A tryptophan on one of the target's helices was the landmark of this binding site, with aliphatic side chains on one hand and charged ones on the other. The target was a DUF86 domain-containing protein from Alphaproteobacteria, and the binder was a nanobody of 126 residues. Every structure and binding outcome here came from computation, and none was measured.

Target sequence: MVRRSHRLRLLDMAAQMAAIEAAVAGRDADALRQDWLLRSAVERGVEVISEASRHLDPALTAAHPEVPWRRVADIGNWMRHAYEQVDPALILAVVTDHFPALAHAVSVMLAQTPED

Starting nanobody: QVQLVESGGGLVQAGGSLRLSCAASGRTSDLFNMGWFRQAQGKEREFVATISLIVNRIYYTNSVKGRFTISRDDATNTVYLQMNSLKPEDTAIYYCAANNNPNLSGVYSASNYVYWGQGTQVTVSS

Modelled complex:
């Protein structure tokens, strides 16, 4: 039961990361600064990924120390409580710095988490 | 509220090394950057180095690049400053500082840091 809920969470994380990476590909911070809708969508996606990461089984996250799980989790908390616009350079830095390792870890976890 | 406690200062000969530590306690989940400023006698406090706690970003003032290395230990909420090839000009009180503002372009200004340690003296003799 817990493994099935985990799998759906992992699939959602993978889909969100892929969508965000595609949406920001080839863009810099100025591009996001000028496109409010794109920036807002990416911010929301990063928040969703961060929240989902907080609910992963500790045994699974412990197998992937290359991902800074505490830091990934903290970004969602920071974004929910920010009093100002989120800096587009920060949004891109999160994608650039964390998504490759996180996406890889999620893909490995999915291969190890069968539907049954 | 966050408390910062520095350690590792002292007296060292030119060319020597010291390692400063800064342990953060309290509501540390809201912190975005932690770093070091220094203040030599008769001078204003100046930026030395900062590390982001959220992304893979590290910042140094030009005069310490290649000699100082900032690092972090997420498990203990501790930031380190490894200072190698020390010069008499590095003599100062070193202050740990932290902020909860994610402004990546603001890391160089002391006014963007809200939490400060007590300072630790580093003295480099010639």
């Amino acid at each position: 039961m817990v493994r099935r809920s985990h799998r759906l969470r992992l699939l959602d994380m993978a889909a969100q990361m892929a969508a965000i990476e595609a949406a920001v590909a080839g863009r810099d911070a100025d591009a996001l600064r000028q496109d409010w809708l794109l920036r807002s969508a990416v911010e929301r996606g990063v928040e969703v990924i961060s929240e989902a990461s907080r609910h992963l089984d500790p045994a699974l996250t412990a197998a992937h120390p290359e991902v800074p799980w505490r830091r990934v989790a903290d970004i969602g908390n920071w974004m929910r409580h920010a009093y100002e616009q989120v800096d587009p350079a920060l949004i891109l830095a999160v994608v650039t710095d964390h998504f490759p390792a996180l996406a890889h870890a999620v893909s490995v976890m999915l291969a190890q988490t069968p539907e049954d | 509220q966050v408390q910062l406690v520095e350690s590792g200062g002292g007296l060292v000969q030119a060319g020597g090394s010291l390692r400063l530590s800064c342990a953060a306690s309290g509501r540390t989940s809201d912190l975005f950057n932690m770093g070091w400023f220094r203040q030599a006698q008769g001078k204003e406090r100046e930026f030395v180095a900062t590390i982001s706690l959220i992304v893979n970003r590290i910042y140094y003032t030009n005069s310490v690049k290649g000699r100082f290395t900032i690092s972090r230990d997420d498990a203990t909420n501790t930031v380190y400053l490894q200072m190698n090839s020390l010069k008499p000009e590095d003599t100062a009180i070193y202050y740990c500082a932290a902020n909860n503002n994610p402004n990546l372009s603001g890391v160089y200004s002391a006014s963007n840091y809200v939490y400060w340690g007590q300072g630790t003296q580093v003295t480099v003799s010639s």

Residues are numbered sequentially along each chain, not by an antibody scheme. In the starting model, the target's tryptophan, Trp78, lay against the nanobody's Pro102, while Leu104, also in CDR3, rested on target Ala89 and Leu90. From CDR2, Ile54 met target Ile75, Val55 covered Leu90, Ala93 and Val94, and Asn56 made a backbone hydrogen bond to Asp97. The nanobody's framework Asp74 formed a salt bridge with target Arg71.

A script chose the mutations, all in the nanobody. Each mutant was made from the best design so far, called the parent, and compared with it.

The first mutant combined I54L in CDR2 with P102A in CDR3 and came out level in the prediction. Leu54 kept the isoleucine's contact with target Ile75 and its backbone hydrogen bond to His98, and also reached Arg71 and Trp78. Ala102 lay against Trp78 as the proline had. Both positions stayed nonpolar and kept their partners, which may explain the tie. The parent was retained.

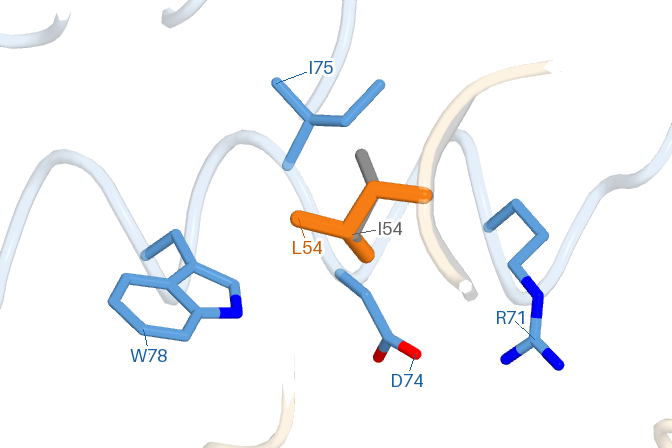
I54L near target Arg71, Asp74, Ile75 and Trp78, with the old side chain in gray, the new one in orange and target residues in blue. Here and below, any dashes link polar atoms that lie close in one sampled model; the text follows the consensus of the predictions, so the two can differ.

N100K, in CDR3, was predicted to be tolerated, with no gain. Asn100 had no steady contact with the target, and the longer lysine only grazed Trp78. Its positive charge apparently found no partner, and the mutation was not kept.

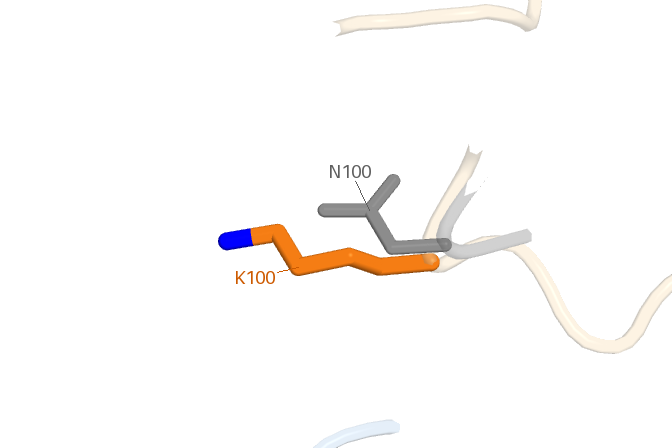
N100K, with no target residue near enough to be drawn.

The CDR2 pair L53E and R57V was predicted to weaken binding. In the parent, Leu53 brushed target Arg71, and Arg57 brushed Ala93 and Asp97. A glutamate near an arginine looked reasonable on paper, but the pair also removed a positive charge near Asp97. The mutant could not be placed reliably on the target, so neither mutation could be singled out.

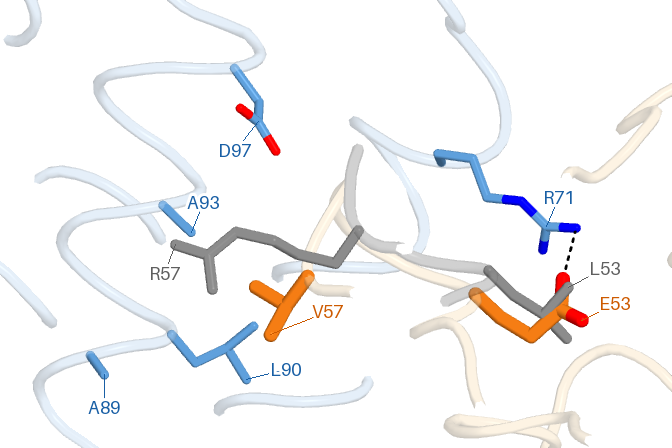
L53E and R57V, with target Arg71, Ala89, Leu90, Ala93 and Asp97.

L53I, on its own, came out behind in the prediction. It moved the side chain's branch closer to the backbone and left the binding mode uncertain. The leucine's faint contact with target Arg71 did not explain the loss, though the CDR2 loop may have accommodated the new branching poorly.

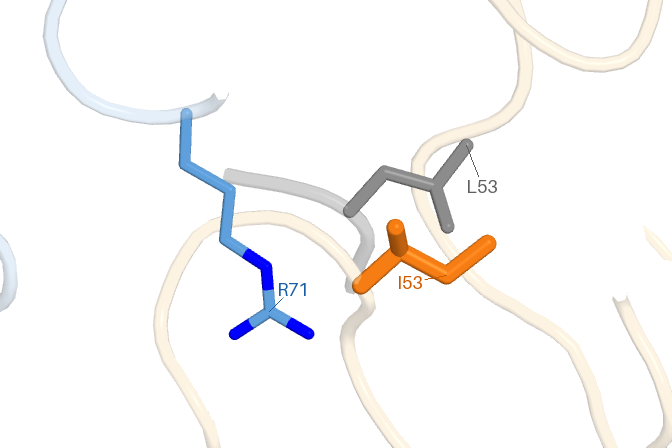
L53I beside target Arg71.

With L53D and N100Y together, predicted binding was about unchanged. Asp53 went well beyond the leucine's light touch, forming salt bridges with target Arg70 and Arg71 and a backbone hydrogen bond to Arg71. However, it also sat near the target's negative Asp74, and the nanobody's own Asp74 lost a backbone hydrogen bond to Arg70. Tyr100 merely skimmed Trp78. Gains and costs may have cancelled, and the parent stayed.

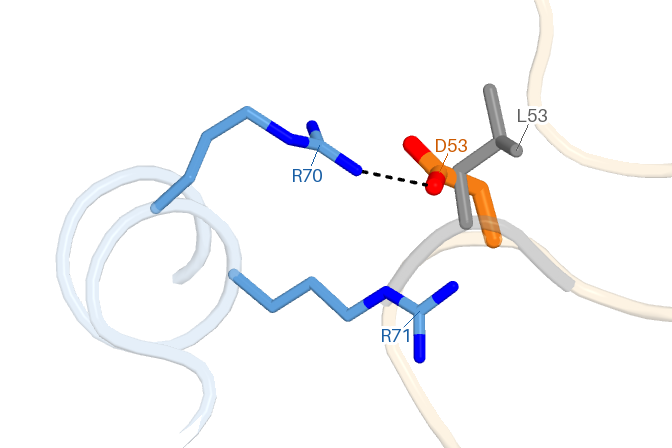
L53D with target Arg70 and Arg71.

V55S, in CDR2, was predicted to be damaging. Val55 had sat on the nonpolar patch formed by target Leu90, Ala93 and Val94, and the serine version had no dependable modelled position. A small, polar side chain probably covered that patch poorly.

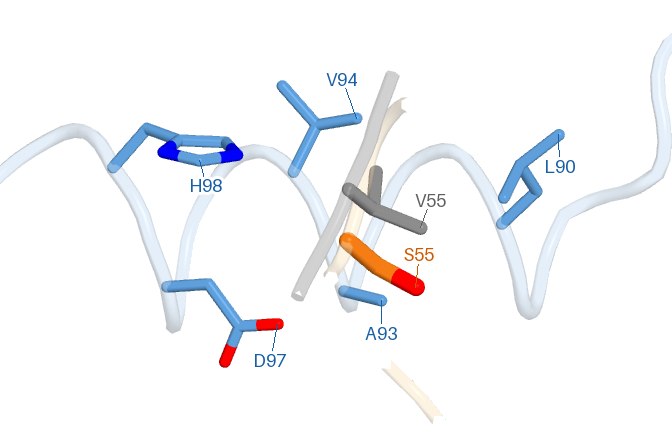
V55S facing target Leu90, Ala93, Val94, Asp97 and His98.

Next came N100Y alone, which was inferior by the score and gave no trustworthy model of the complex. Since Asn100 had no steady target contact to lose, the contacts offered no explanation. The same tyrosine had been tolerated alongside L53D, suggesting that its effect depended on the rest of the sequence.

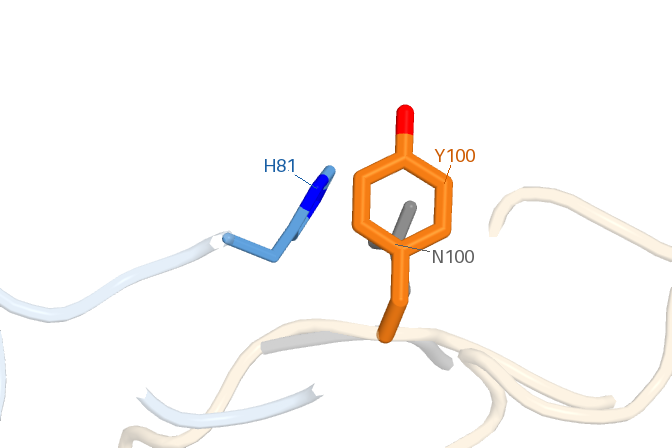
N100Y near target His81.

A mutant carrying R57K in CDR2 and N103T in CDR3 was predicted to bind worse. Arg57 had lightly touched target Ala93 and Asp97, and Asn103 had done the same with Asp87. Lysine kept the charge and threonine the polarity, yet the nanobody no longer settled convincingly on the target. The cost could not be assigned to either mutation.

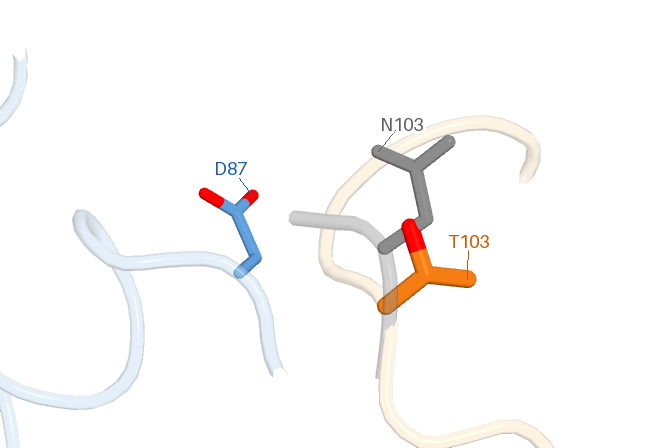
N103T beside target Asp87.

L53R in CDR2, paired with L104V in CDR3, scored about the same as the parent. Unlike the leucine, Arg53 lay against target Asp74 and formed a salt bridge with it, adding a backbone hydrogen bond to Arg71. The shorter Val104 lost the leucine's hold on Ala89 and Leu90. A polar gain may have offset a nonpolar loss, and neither mutation was carried forward. Position 53 had now found partners with either charge, reflecting the mixed charges on this helix.

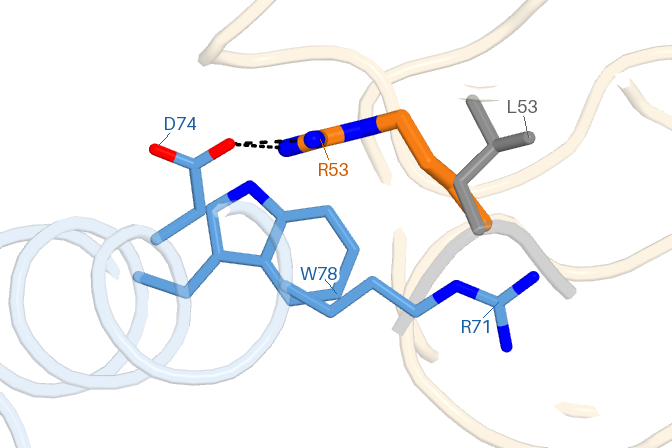
L53R with target Arg71, Asp74 and Trp78.

Combining F32Y in CDR1 with N100Y put the mutant behind in the prediction. Neither Phe32 nor Asn100 had held a steady target contact, and the mutant's placement was too uncertain to reveal new ones. N100Y had already fared poorly alone, so this result said little about position 32.

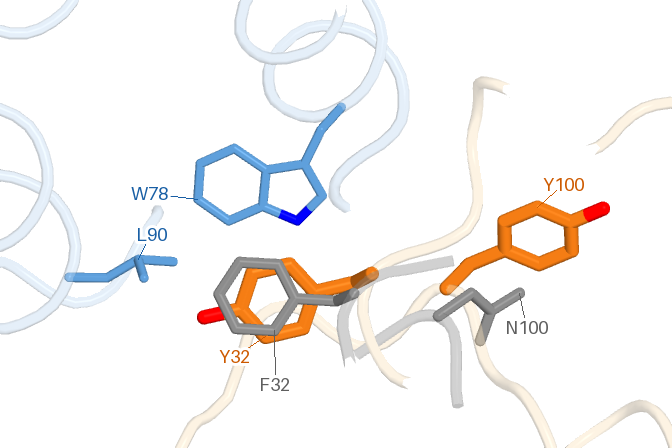
F32Y and N100Y, with target Trp78 and Leu90.

V55I was predicted to weaken binding as well. Isoleucine preserved the nonpolar, branched character of the valine that had rested on target Leu90, Ala93 and Val94, but no reliable complex emerged. With both serine and isoleucine behind, the likeliest reading was that this spot required a close match in size as well as chemistry.

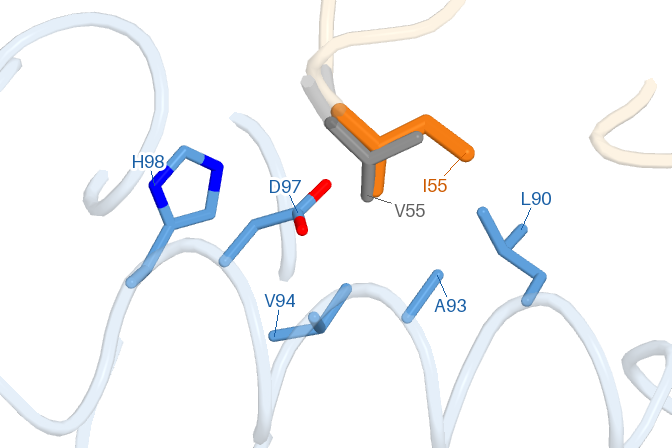
V55I facing target Leu90, Ala93, Val94, Asp97 and His98.

F32Y, this time alone, was predicted to bind far better. Where Phe32 had lacked a steady contact, Tyr32 lightly touched target Arg71, Asp74 and Trp78, and the whole nanobody shifted on the target. Its Leu31 gained a backbone hydrogen bond to Arg71, Ile54 came against the same arginine, and Arg57 met Ala93. The nanobody's Arg72 also moved away from the like-charged Arg71, while Val55 let go of Leu90 and framework Asp74 lost its bond to Arg70.

The tyrosine's own contacts were too light to explain so large a gain. More plausibly, the added hydroxyl suited this partly polar surface and favored a better overall seating. This mutant became the parent.

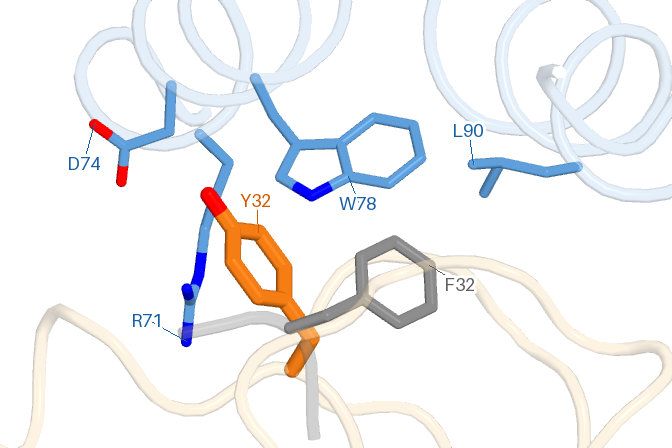
F32Y with target Arg71, Asp74, Trp78 and Leu90.

S105R, in CDR3 of the new parent, made no real difference to predicted binding. Arg105 kept the serine's backbone hydrogen bond to target Asp87, lay against that residue, and added a salt bridge to Glu84 and a hydrogen bond to the Gln85 backbone. The charge suited this acidic loop, but exposed salt bridges compete with water and restrain a flexible side chain, which may have erased the benefit. Ser105 stayed.

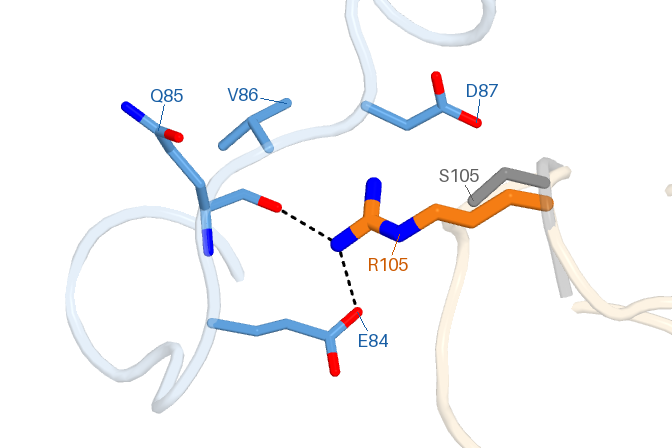
S105R along target Glu84, Gln85, Val86 and Asp87.

Y32L came out far behind in the prediction. Leu32 sat against target Trp78 more firmly than the tyrosine had, but no longer touched Arg71 or Asp74. Elsewhere, Leu31 lost its backbone bond to Arg71, Asn101 its hydrogen bond to Glu84, and Pro102 its contact with Ile75, despite some new packing on Leu90 and Ala82. Since phenylalanine had also been much poorer, nonpolar bulk seemed insufficient here. Tyr32 was retained.

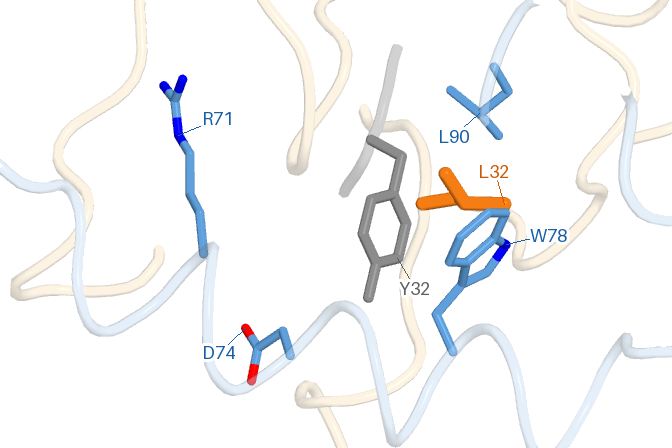
Y32L with target Arg71, Asp74, Trp78 and Leu90.

T28P in CDR1 and L104F in CDR3 were together predicted to be advantageous. Pro28 grazed target Arg71, where the threonine had no steady contact, and neighboring Ser29 settled against Arg70. Phe104 took over the leucine's place on Ala89 and Leu90. The gain came despite the loss of backbone bonds from positions 104 and 105 to Asp87, and of Arg57's contacts with Ala93 and Asp97. Proline may have stiffened CDR1, or the ring may have covered the nonpolar patch better, but neither was tested alone. Both passed into the new parent.

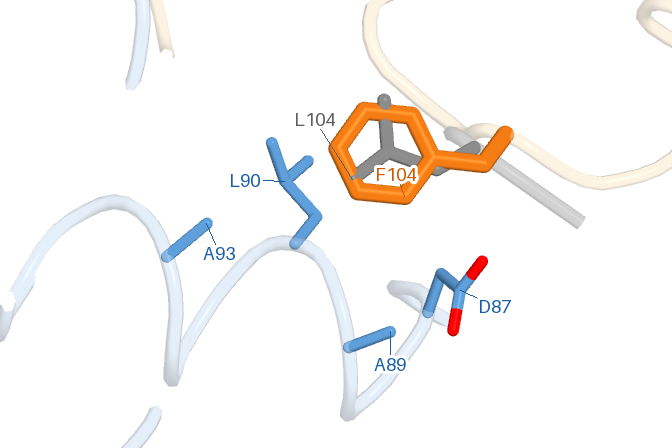
L104F with target Asp87, Ala89, Leu90 and Ala93.

I54F, in CDR2, was predicted to strengthen binding. Ile54 had rested on target Arg71, whereas Phe54 spread across Pro68, Arg71, Ile75, Val94 and His98 and kept the backbone hydrogen bond to His98. The ring probably filled the space between the helices more fully than isoleucine, or the leucine tried earlier, could. In CDR1, a backbone bond to Arg71 passed from Ser29 to Pro28, and Asp30 gained a salt bridge with Arg70, though it also approached the target's Asp74. The mutation was kept.

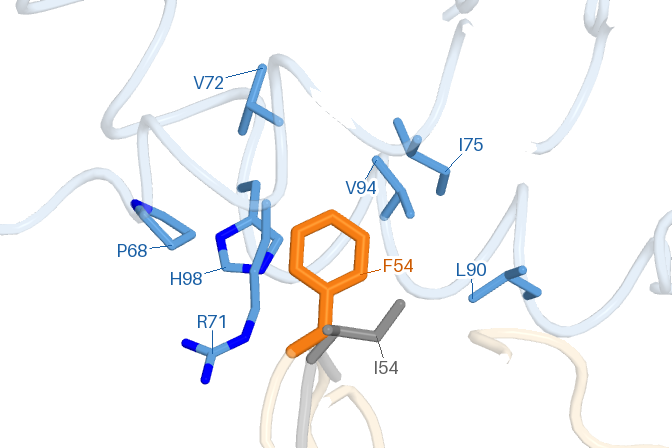
I54F among target Pro68, Arg71, Val72, Ile75, Leu90, Val94 and His98.

That mutant was the best design overall. It carried T28P, F32Y, I54F and L104F, had a confidently modelled interface, and was predicted to bind far better than the starting nanobody.

Final nanobody: QVQLVESGGGLVQAGGSLRLSCAASGRPSDLYNMGWFRQAQGKEREFVATISLFVNRIYYTNSVKGRFTISRDDATNTVYLQMNSLKPEDTAIYYCAANNNPNFSGVYSASNYVYWGQGTQVTVSS

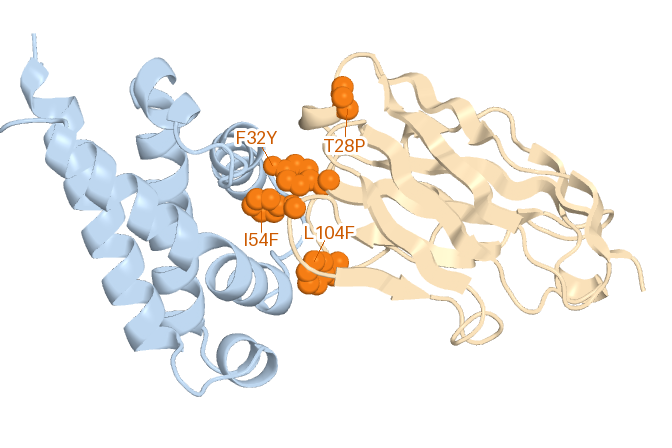
The final complex, with the target in pale blue, the nanobody in pale orange and the side chains that differ from the start as orange spheres.

For this target, the predictions favored tyrosine at nanobody position 32, which in the final model lay against Arg71 and hydrogen-bonded to the backbone of Arg71 and Ile75. They favored an aromatic ring at 54, between the helices, and valine at 55, over Ala93 and Val94. Phenylalanine at 104, on Ala89 and Leu90, and proline at 28 were supported as a pair. Around this core, the nanobody's Asn101, Pro102 and Asn103 gathered on Trp78, with the asparagines bonding to the loop at Glu84, while Asn56 held Asp97.

The choices to avoid were a purely nonpolar residue at 32, serine or isoleucine at 55, isoleucine at 53 and, in most contexts tried, tyrosine at 100. Mutants with new salt bridges from 53 or 105 only matched their parents. The predictions leaned toward well-fitted packing and hydrogen bonds to the target's backbone over extra charge at the rim.